The target is an SCP2 sterol-binding domain-containing protein from Acidithiobacillus.

Target sequence: MERFLSIPWMEAYAAHCSADEALAAALKGFNASIEYGWLDTDYPNVYLTLVNGLPHGVTETLPKKAQLRVHASRETWMRIHQRELSGKKAFLTQQLQFRGSMLTLLKYMDPFNATFRRMGDIPANF

Starting nanobody, numbered sequentially along the chain: EVQLVESGGGLVQPGGSLRLSCTTSTSGHLVLLMGWYRQAPGKQRELVASITYDGDTVYADSMKGRFTISRDNARNTVFLEMNNLTTEDTAVYYCNAFVALSDEESEYYWGQGTQVTVSS

Predicted complex (target, then binder):
């Protein structure tokens, strides 16, 4: 069982999401690096690069530019993983803090919310 | 420059009503999310309600049915209609906004707060 938002965890999570045909279709056209991080721990950020909605790499090294950056407390990530809190509700209540391209967020809001729901499919330590 | 200006707080008797408003002044930036938080003496700041540009809302459970959030996108103004107020609603109410500053940059802004006091 890997730590939440570690490289091996993120690789399994990204592979899982890309195998979902409806989700992959909804993310078609999405080209960005996403930073996933923490508000209250010193764990490193993890970066997932998507090209046309498909995973193209996972690093802990900052890519040239992370177009979307998403941070939450350890407790908030646990509640999202356990599906006690949806990504959309977490965003609306600022427990999940989004920074970056708002036009990208608006265009892909529904598939992004679905990806947060998928986090609970991959076992994790926190 | 982004500025948030709150109004509508004050003193009200239990069972009374207040309407809070907050205008986000920008240089044409999109205000994606607006909301209200409150902080009572001796407590941590808590969500009251928030609303997206498209009108999606969320309310804290204790405020459901008594409080209504709305927004006027043309004026970047968010409102909080507060009904059936009790002394437990006494707090400083803070306006909050999430603003797209550019295609690649966004940030959270807070107002200075407006006092709501419910007292007989």
């Amino acid at each position: 069982m890997e730590r939440f938002l570690s490289i091996p965890w993120m690789e399994a999570y990204a592979a899982h999401c890309s195998a979902d045909e409806a989700l992959a279709a909804a993310l078609k056209g999405f080209n960005a690096s996403i930073e996933y991080g923490w508000l209250d721990t010193d764990y490193p950020n993890v970066y997932l690069t998507l090209v046309n909605g498909l995973p193209h790499g996972v690093t802990e090294t900052l890519p040239k530019k992370a177009q979307l950056r998403v941070h939450a407390s350890r407790e908030t990530w646990m509640r999202i993983h356990q599906r006690e809190l949806s990504g959309k509700k977490a965003f609306l209540t600022q427990q999940l803090q989004f920074r970056g391209s708002m036009l990208t967020l608006l265009k892909y809001m529904d598939p992004f919310n679905a990806t947060f729901r998928r986090m609970g499919d991959i076992p994790a330590n926190f | 420059e982004v500025q948030l200006v709150e109004s509508g707080g004050g003193l009200v008797q239990p069972g009374g009503s207040l309407r809070l408003s907050c205008t986000t002044s920008t240089s044409g930036h999109l205000v994606l999310l607006m909301g209200w938080y409150r902080q009572a003496p001796g407590k941590q700041r808590e969500l009251v309600a928030s609303i997206t540009y498209d009108g999606d809302t969320v309310y804290a459970d204790s405020m459901k049915g008594r409080f209504t959030i709305s927004r006027d996108n043309a004026r970047n103004t968010v409102f909080l209609e507060m009904n059936n107020l009790t002394t437990e609603d006494t707090a400083v109410y803070y306006c909050n906004a999430f603003v797209a500053l550019s295609d690649e940059e966004s940030e959270y802004y807070w107002g200075q707060g407006t006092q709501v006091t419910v007292s007989s």

All structures here are modeled, and every effect on binding is a prediction rather than a measurement.

With V58A/D103E, predicted binding holds steady versus the starting design, which remains the current lead. The binder's V58, in CDR2, rests against target K89, L92 and T93, while its D103, in CDR3, makes a backbone hydrogen bond to target S101. The candidate has no reliably modeled pose, so contacts cannot explain the tie.

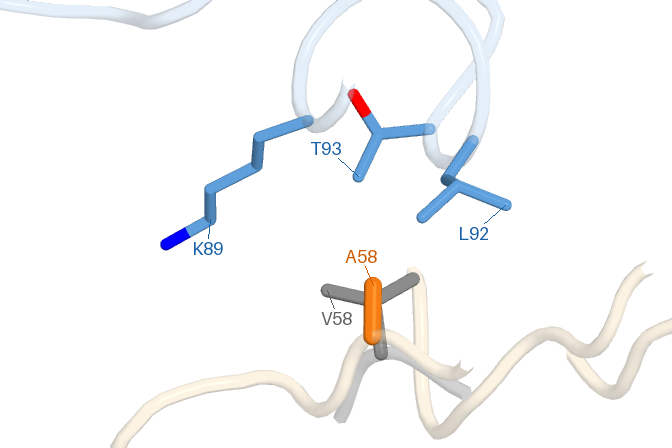
V58A beside target K89, L92 and T93, with the old side chain in gray, the new one in orange and target residues in blue. Dashes in these pictures mark polar contacts in a single prediction; a bond that most other predictions lack is treated as absent in the text.

The T52Q/F98P candidate, compared with the current lead, is predicted to bind less well. The binder's T52 touches target L92, and its F98 lies against target F91, F98 and M102. Proline removes the aromatic ring and constrains the backbone, either of which could hurt, but the pose is uncertain and glutamine may share the blame.

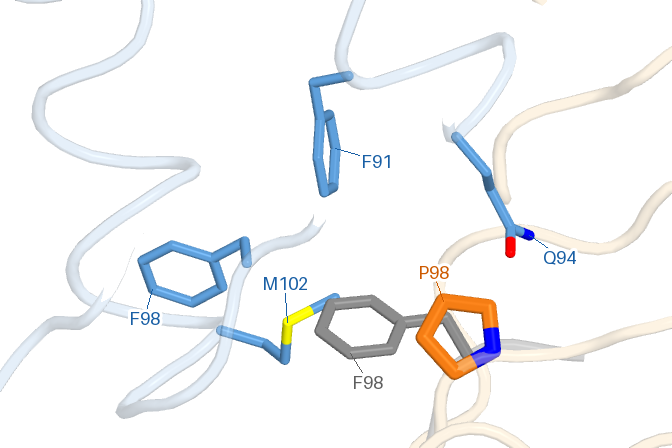
The binder's F98P with target F91, Q94, F98 and M102.

Carrying F98L alone, the binder far outperforms the current lead in predicted binding. This CDR3 leucine keeps contact with target F91 and M102 and gives up target F98. A smaller, more flexible hydrophobic side chain may fit this patch more comfortably than a rigid ring. F98L is carried forward.

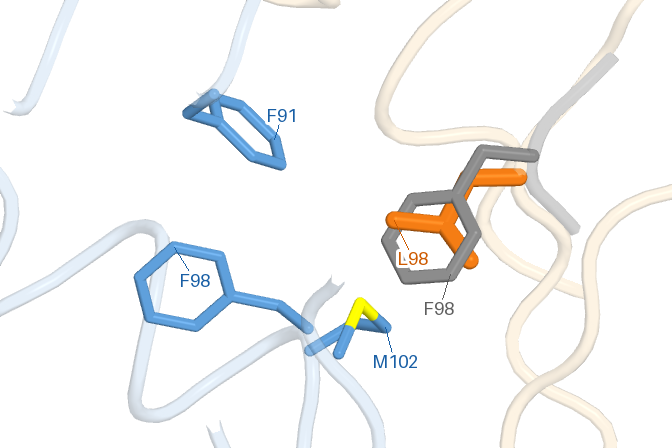
The binder's F98L with target F91, F98 and M102.

For binding to the target, L32W is predicted to be beneficial. In the current lead, this CDR1 leucine meets target F91, M102, L105 and L106. Tryptophan trades L105 for L92 and M109, plausibly covering more of the hydrophobic helical surface. Elsewhere, binder Y37 and S106 gain hydrogen bonds to target Q94 and G100, respectively, while binder L33 loses target F91 and binder V58 loses target K89. L32W joins the lead.

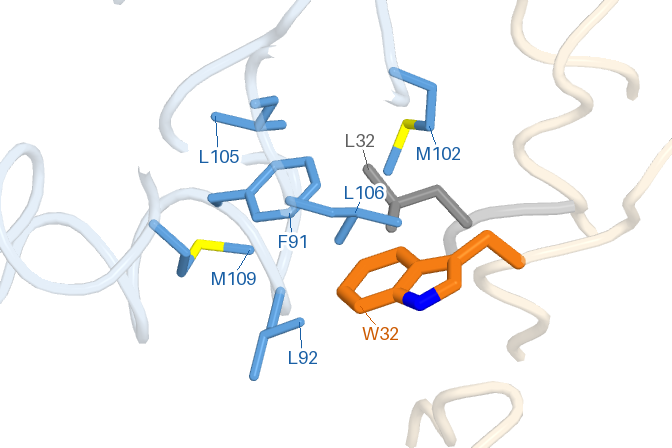
L32W with target F91, L92, M102, L105, L106 and M109.

Predicted binding strength for V58T seems lower than for the current lead. Valine sits against target L92 and T93, whereas threonine only grazes these and K89. The side chains are similar in shape, so the likely cost is a hydroxyl where a methyl made nonpolar contact. Valine stays.

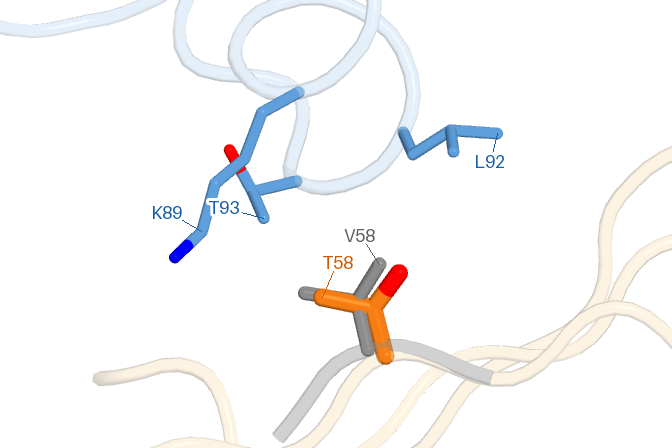
V58T beside target K89, L92 and T93.

With S106Y, computed binding deteriorates sharply. The binder's S106, in CDR3, hydrogen bonds to the backbone of target G100 through both its side chain and its own backbone. So close an approach may leave no room for a tyrosine ring, although the model cannot place this candidate with confidence. Serine is retained.

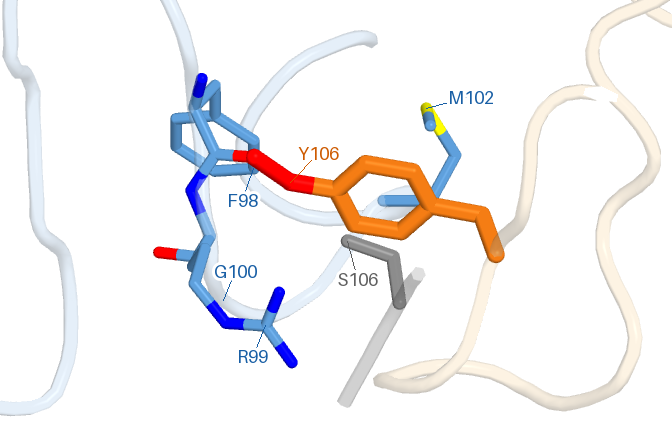
S106Y with target F98, R99, G100 and M102.

The S50E candidate is predicted to bind much more weakly than the current lead. The CDR2 serine hydrogen bonds to the backbone of target L92. Glutamate bonds to target Q94 instead, and binder V58 loses its contact with target T93. A longer, charged side chain probably crowds a site that suits a short hydrogen-bond donor, and it is not kept.

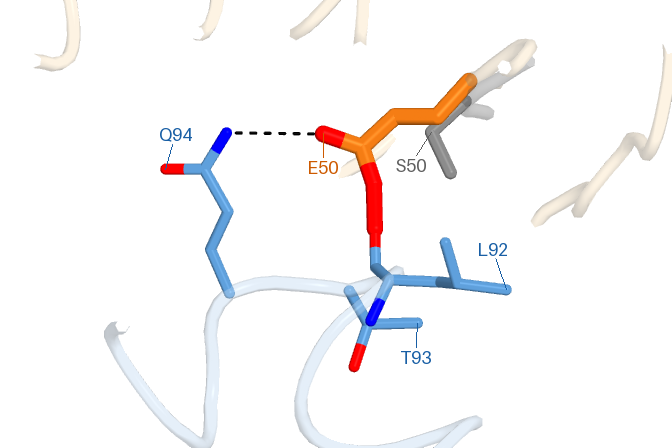
S50E beside target L92, T93 and Q94.

A binder carrying D103L/E105Q falls far short of the current lead in predicted binding. Its position 103 keeps the backbone hydrogen bond to target S101. Its E105, however, forms salt bridges with target K65 and R69, while the neutral glutamine merely brushes target G100. Binder Y37 also loses its bond to target Q94. Lost charge pairing is a plausible cause, though the replacements are not separated, and both are dropped.

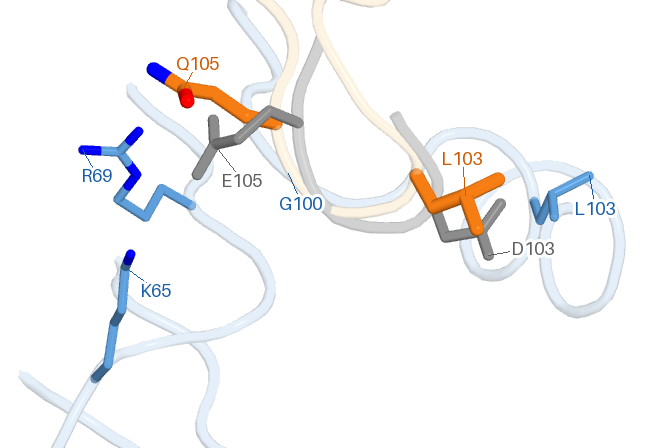
The binder's E105Q and D103L with target K65, R69, G100 and L103.

The modeled effect of T52I/Y108F is strongly detrimental. In the current lead, binder T52 touches target L92. Binder Y108, in CDR3, lies along target Q94, Q97 and R99 and hydrogen bonds to the backbone of target F98. Phenylalanine lacks the tyrosine hydroxyl, which may matter, but without a dependable pose its effect cannot be told from that of isoleucine. The lead is unchanged.

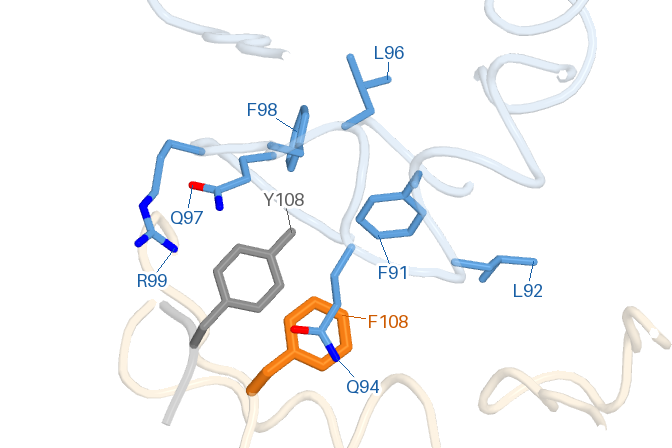
Y108F with target F91, L92, Q94, L96, Q97, F98 and R99.

Predicted binding for Y108L appears far weaker than for the current lead. Of the tyrosine's partners, leucine keeps only target Q94. The whole pose shifts: binder W32 loses target F91, L92 and M109, while binder L33 picks up target Q94 and binder V58 regains target K89. This suggests that the tyrosine, which stays, helps position the entire nanobody.

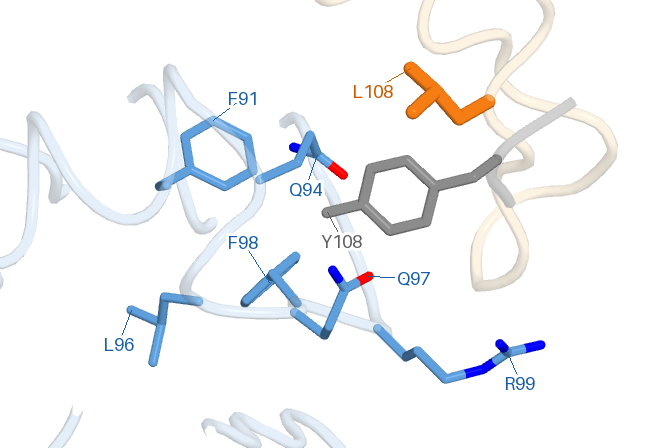
Y108L with target F91, Q94, L96, Q97, F98 and R99.

With D103T/Y108P, predicted binding drops steeply, and the pair is discarded. No trustworthy pose emerges to show whether the bond from binder position 103 to target S101 survives. Proline offers neither the aromatic ring nor the hydroxyl that binder Y108 presents to target residues 97 to 99, a likely liability, though threonine may contribute.

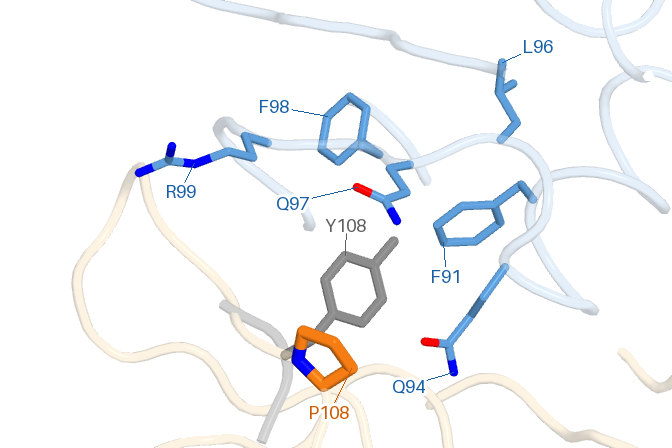
Y108P with target F91, Q94, L96, Q97, F98 and R99.

The W32I/N96S candidate is predicted to bind better than the current lead. Isoleucine keeps target M102 and L106 but releases F91, L92 and M109, and the neighboring binder L33 regains target F91. Serine at CDR3 position 96 preserves the asparagine's hydrogen bond to target Q94, while binder Y37 and S106 lose the bonds they gained with L32W. The contacts do not readily explain the improvement, and neither replacement can be credited alone. Both are carried forward.

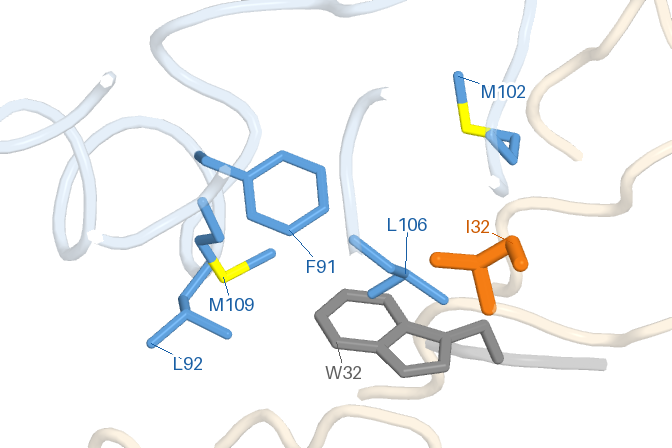
W32I with target F91, L92, M102, L106 and M109.

Carrying I32V/L98W, the binder greatly underperforms the current lead in modeled binding. Its I32 and L98 share target M102, with I32 also reaching target L106 and L98 reaching target F91. Tryptophan may overfill the space at 98, consistent with leucine's advantage over phenylalanine, while valine may fall short at 32. The pose is too uncertain to check either idea, and neither replacement is kept.

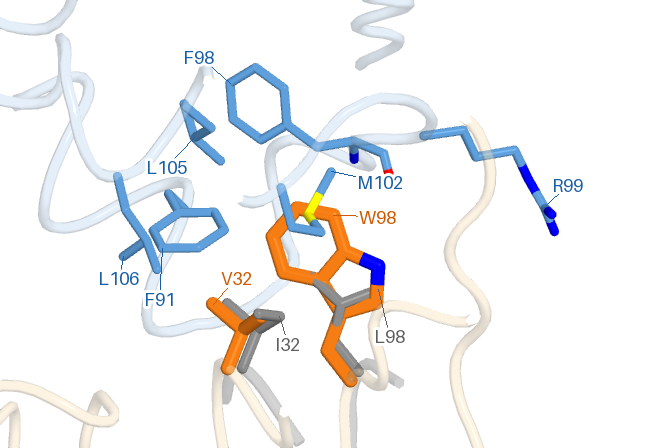
The binder's L98W and I32V with target F91, F98, R99, M102, L105 and L106.

For predicted binding, T52L/D54E is beneficial. Where threonine touches only target L92, leucine reaches F91, L92 and M109, extending CDR2 over the hydrophobic patch. Binder position 54 has no lasting target contact as either aspartate or glutamate. Leucine is therefore the likelier source of the gain, although it is not tested alone. Both enter the lead.

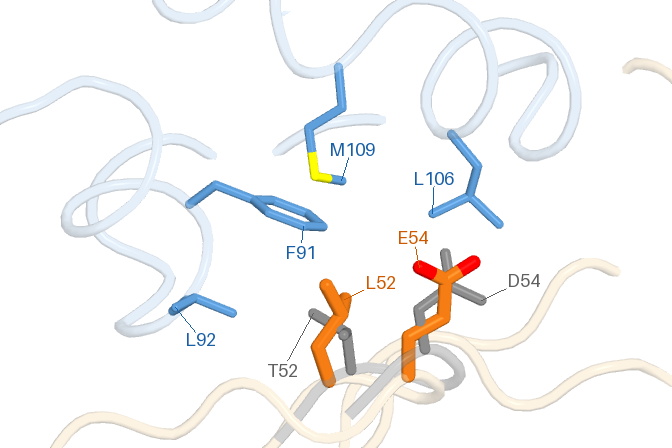
T52L and D54E with target F91, L92, L106 and M109.

Computed binding strength for S106D/Y108L seems much lower than for the current lead. Aspartate stays against target M102 and exchanges the serine's hydrogen bond to target G100 for a salt bridge with target R99, while leucine at 108 makes no persistent contact. Contacts rearrange across the interface, and binder Y37 loses its hydrogen bond to the backbone of target T93. The new salt bridge apparently cannot make up for these losses, and the lead stands.

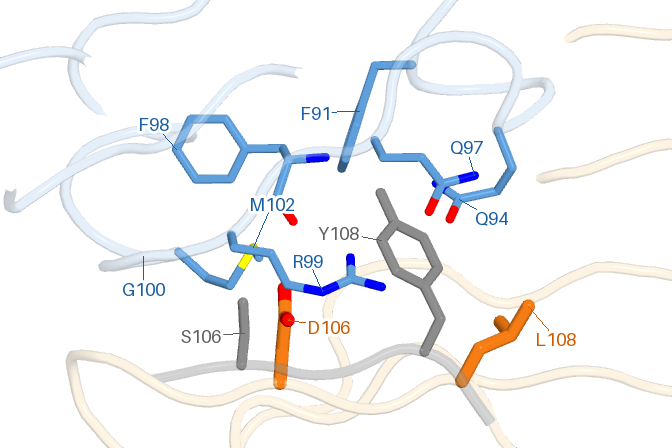
S106D and Y108L with target F91, Q94, Q97, F98, R99, G100 and M102.

With E107Q, predicted binding deteriorates. This CDR3 glutamate forms a salt bridge with target R99, whereas glutamine finds no stable partner. Because the two are nearly the same size, the comparison points to the negative charge as the useful feature. Glutamate stays.

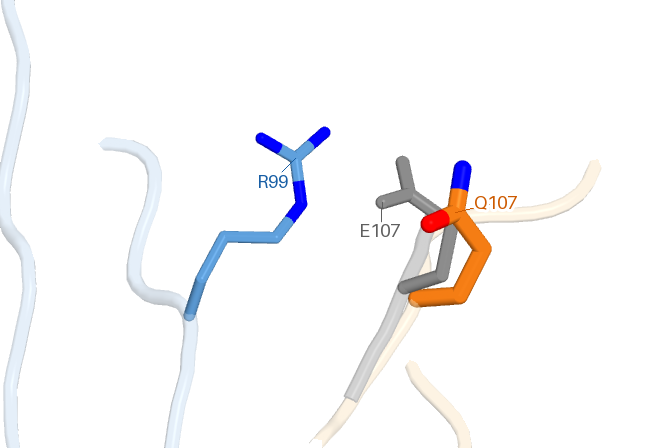
E107Q beside target R99.

The Y108F candidate is predicted to bind less well than the current lead. Phenylalanine keeps target Q94 but loses Q97, R99 and the hydrogen bond to the backbone of target F98. Binder Y37 also loses its hold on target T93 and Q94, and binder L33 moves from target F91 to Q94. Only a hydroxyl has been removed, so that group appears to seat the ring and steady its surroundings. Tyrosine is retained.

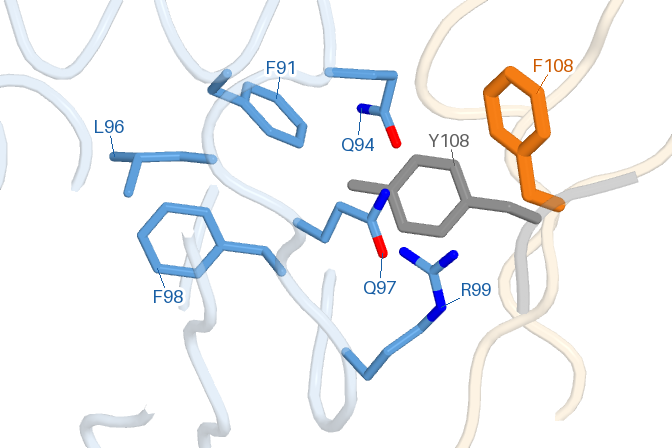
Y108F with target F91, Q94, L96, Q97, F98 and R99.

A binder carrying D103E/Y108L trails the current lead by a wide margin in predicted binding. Glutamate preserves the backbone hydrogen bond to target S101, but leucine only skims target Q94 and R99. Binder Y37 again loses target T93 and Q94. Since Y108L alone was strongly unfavorable in an earlier lead, it is the probable cause here. Neither replacement is kept.

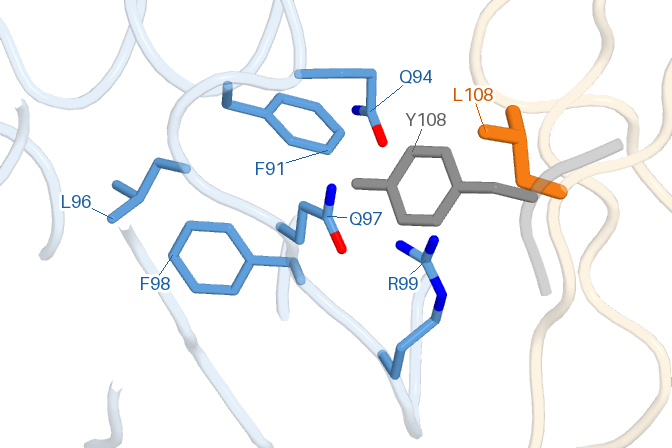
Y108L with target F91, Q94, L96, Q97, F98 and R99.

The best design overall is the lead established by T52L/D54E, which differs from the start by L32I/T52L/D54E/N96S/F98L. It is predicted to bind far better than the starting nanobody, and its interface is modeled with confidence.

Final sequence: EVQLVESGGGLVQPGGSLRLSCTTSTSGHLVILMGWYRQAPGKQRELVASILYEGDTVYADSMKGRFTISRDNARNTVFLEMNNLTTEDTAVYYCSALVALSDEESEYYWGQGTQVTVSS

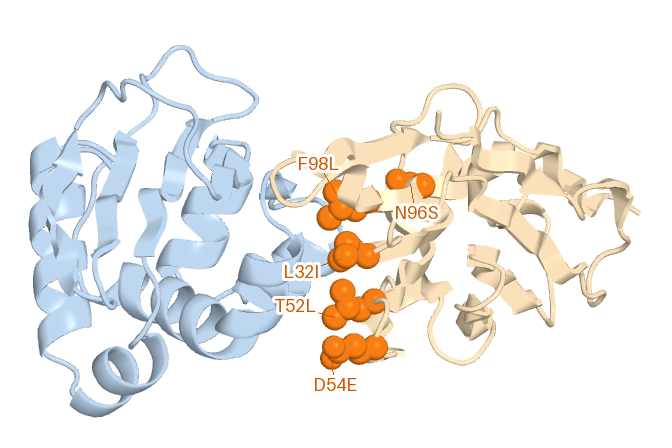
The final complex, with the target in pale blue, the binder in pale orange and side chains that differ from the start as orange spheres.

On the target's hydrophobic patch of F91, L92, M102, L106 and M109, the predictions favor medium-sized aliphatic side chains: leucine at binder positions 33, 52 and 98, and isoleucine at 32. The evidence is clearest at 98, where leucine alone improves on phenylalanine; the choices at 32 and 52 come from paired replacements. Beside the patch, valine at binder 58 is preferred to threonine.

Along the exposed target backbone, the predictions favor well-placed hydrogen bonds: binder S50 to L92, Y37 to T93, S106 to G100 and, most consistently, Y108 to F98, where both ring and hydroxyl appear to matter. Binder S96 supplies a polar partner for target Q94. The target's basic residues are best met by acidic ones, with binder E107 facing R99, E105 facing K65 and R69, and D56 facing K88, although only E107 is tested alone and D56 is never varied.

The models argue against glutamate at binder 50, tyrosine at 106, neutralizing 107 and giving up the tyrosine at 108. On the weaker evidence of paired replacements, they also disfavor neutralizing 105 and placing proline or tryptophan at 98.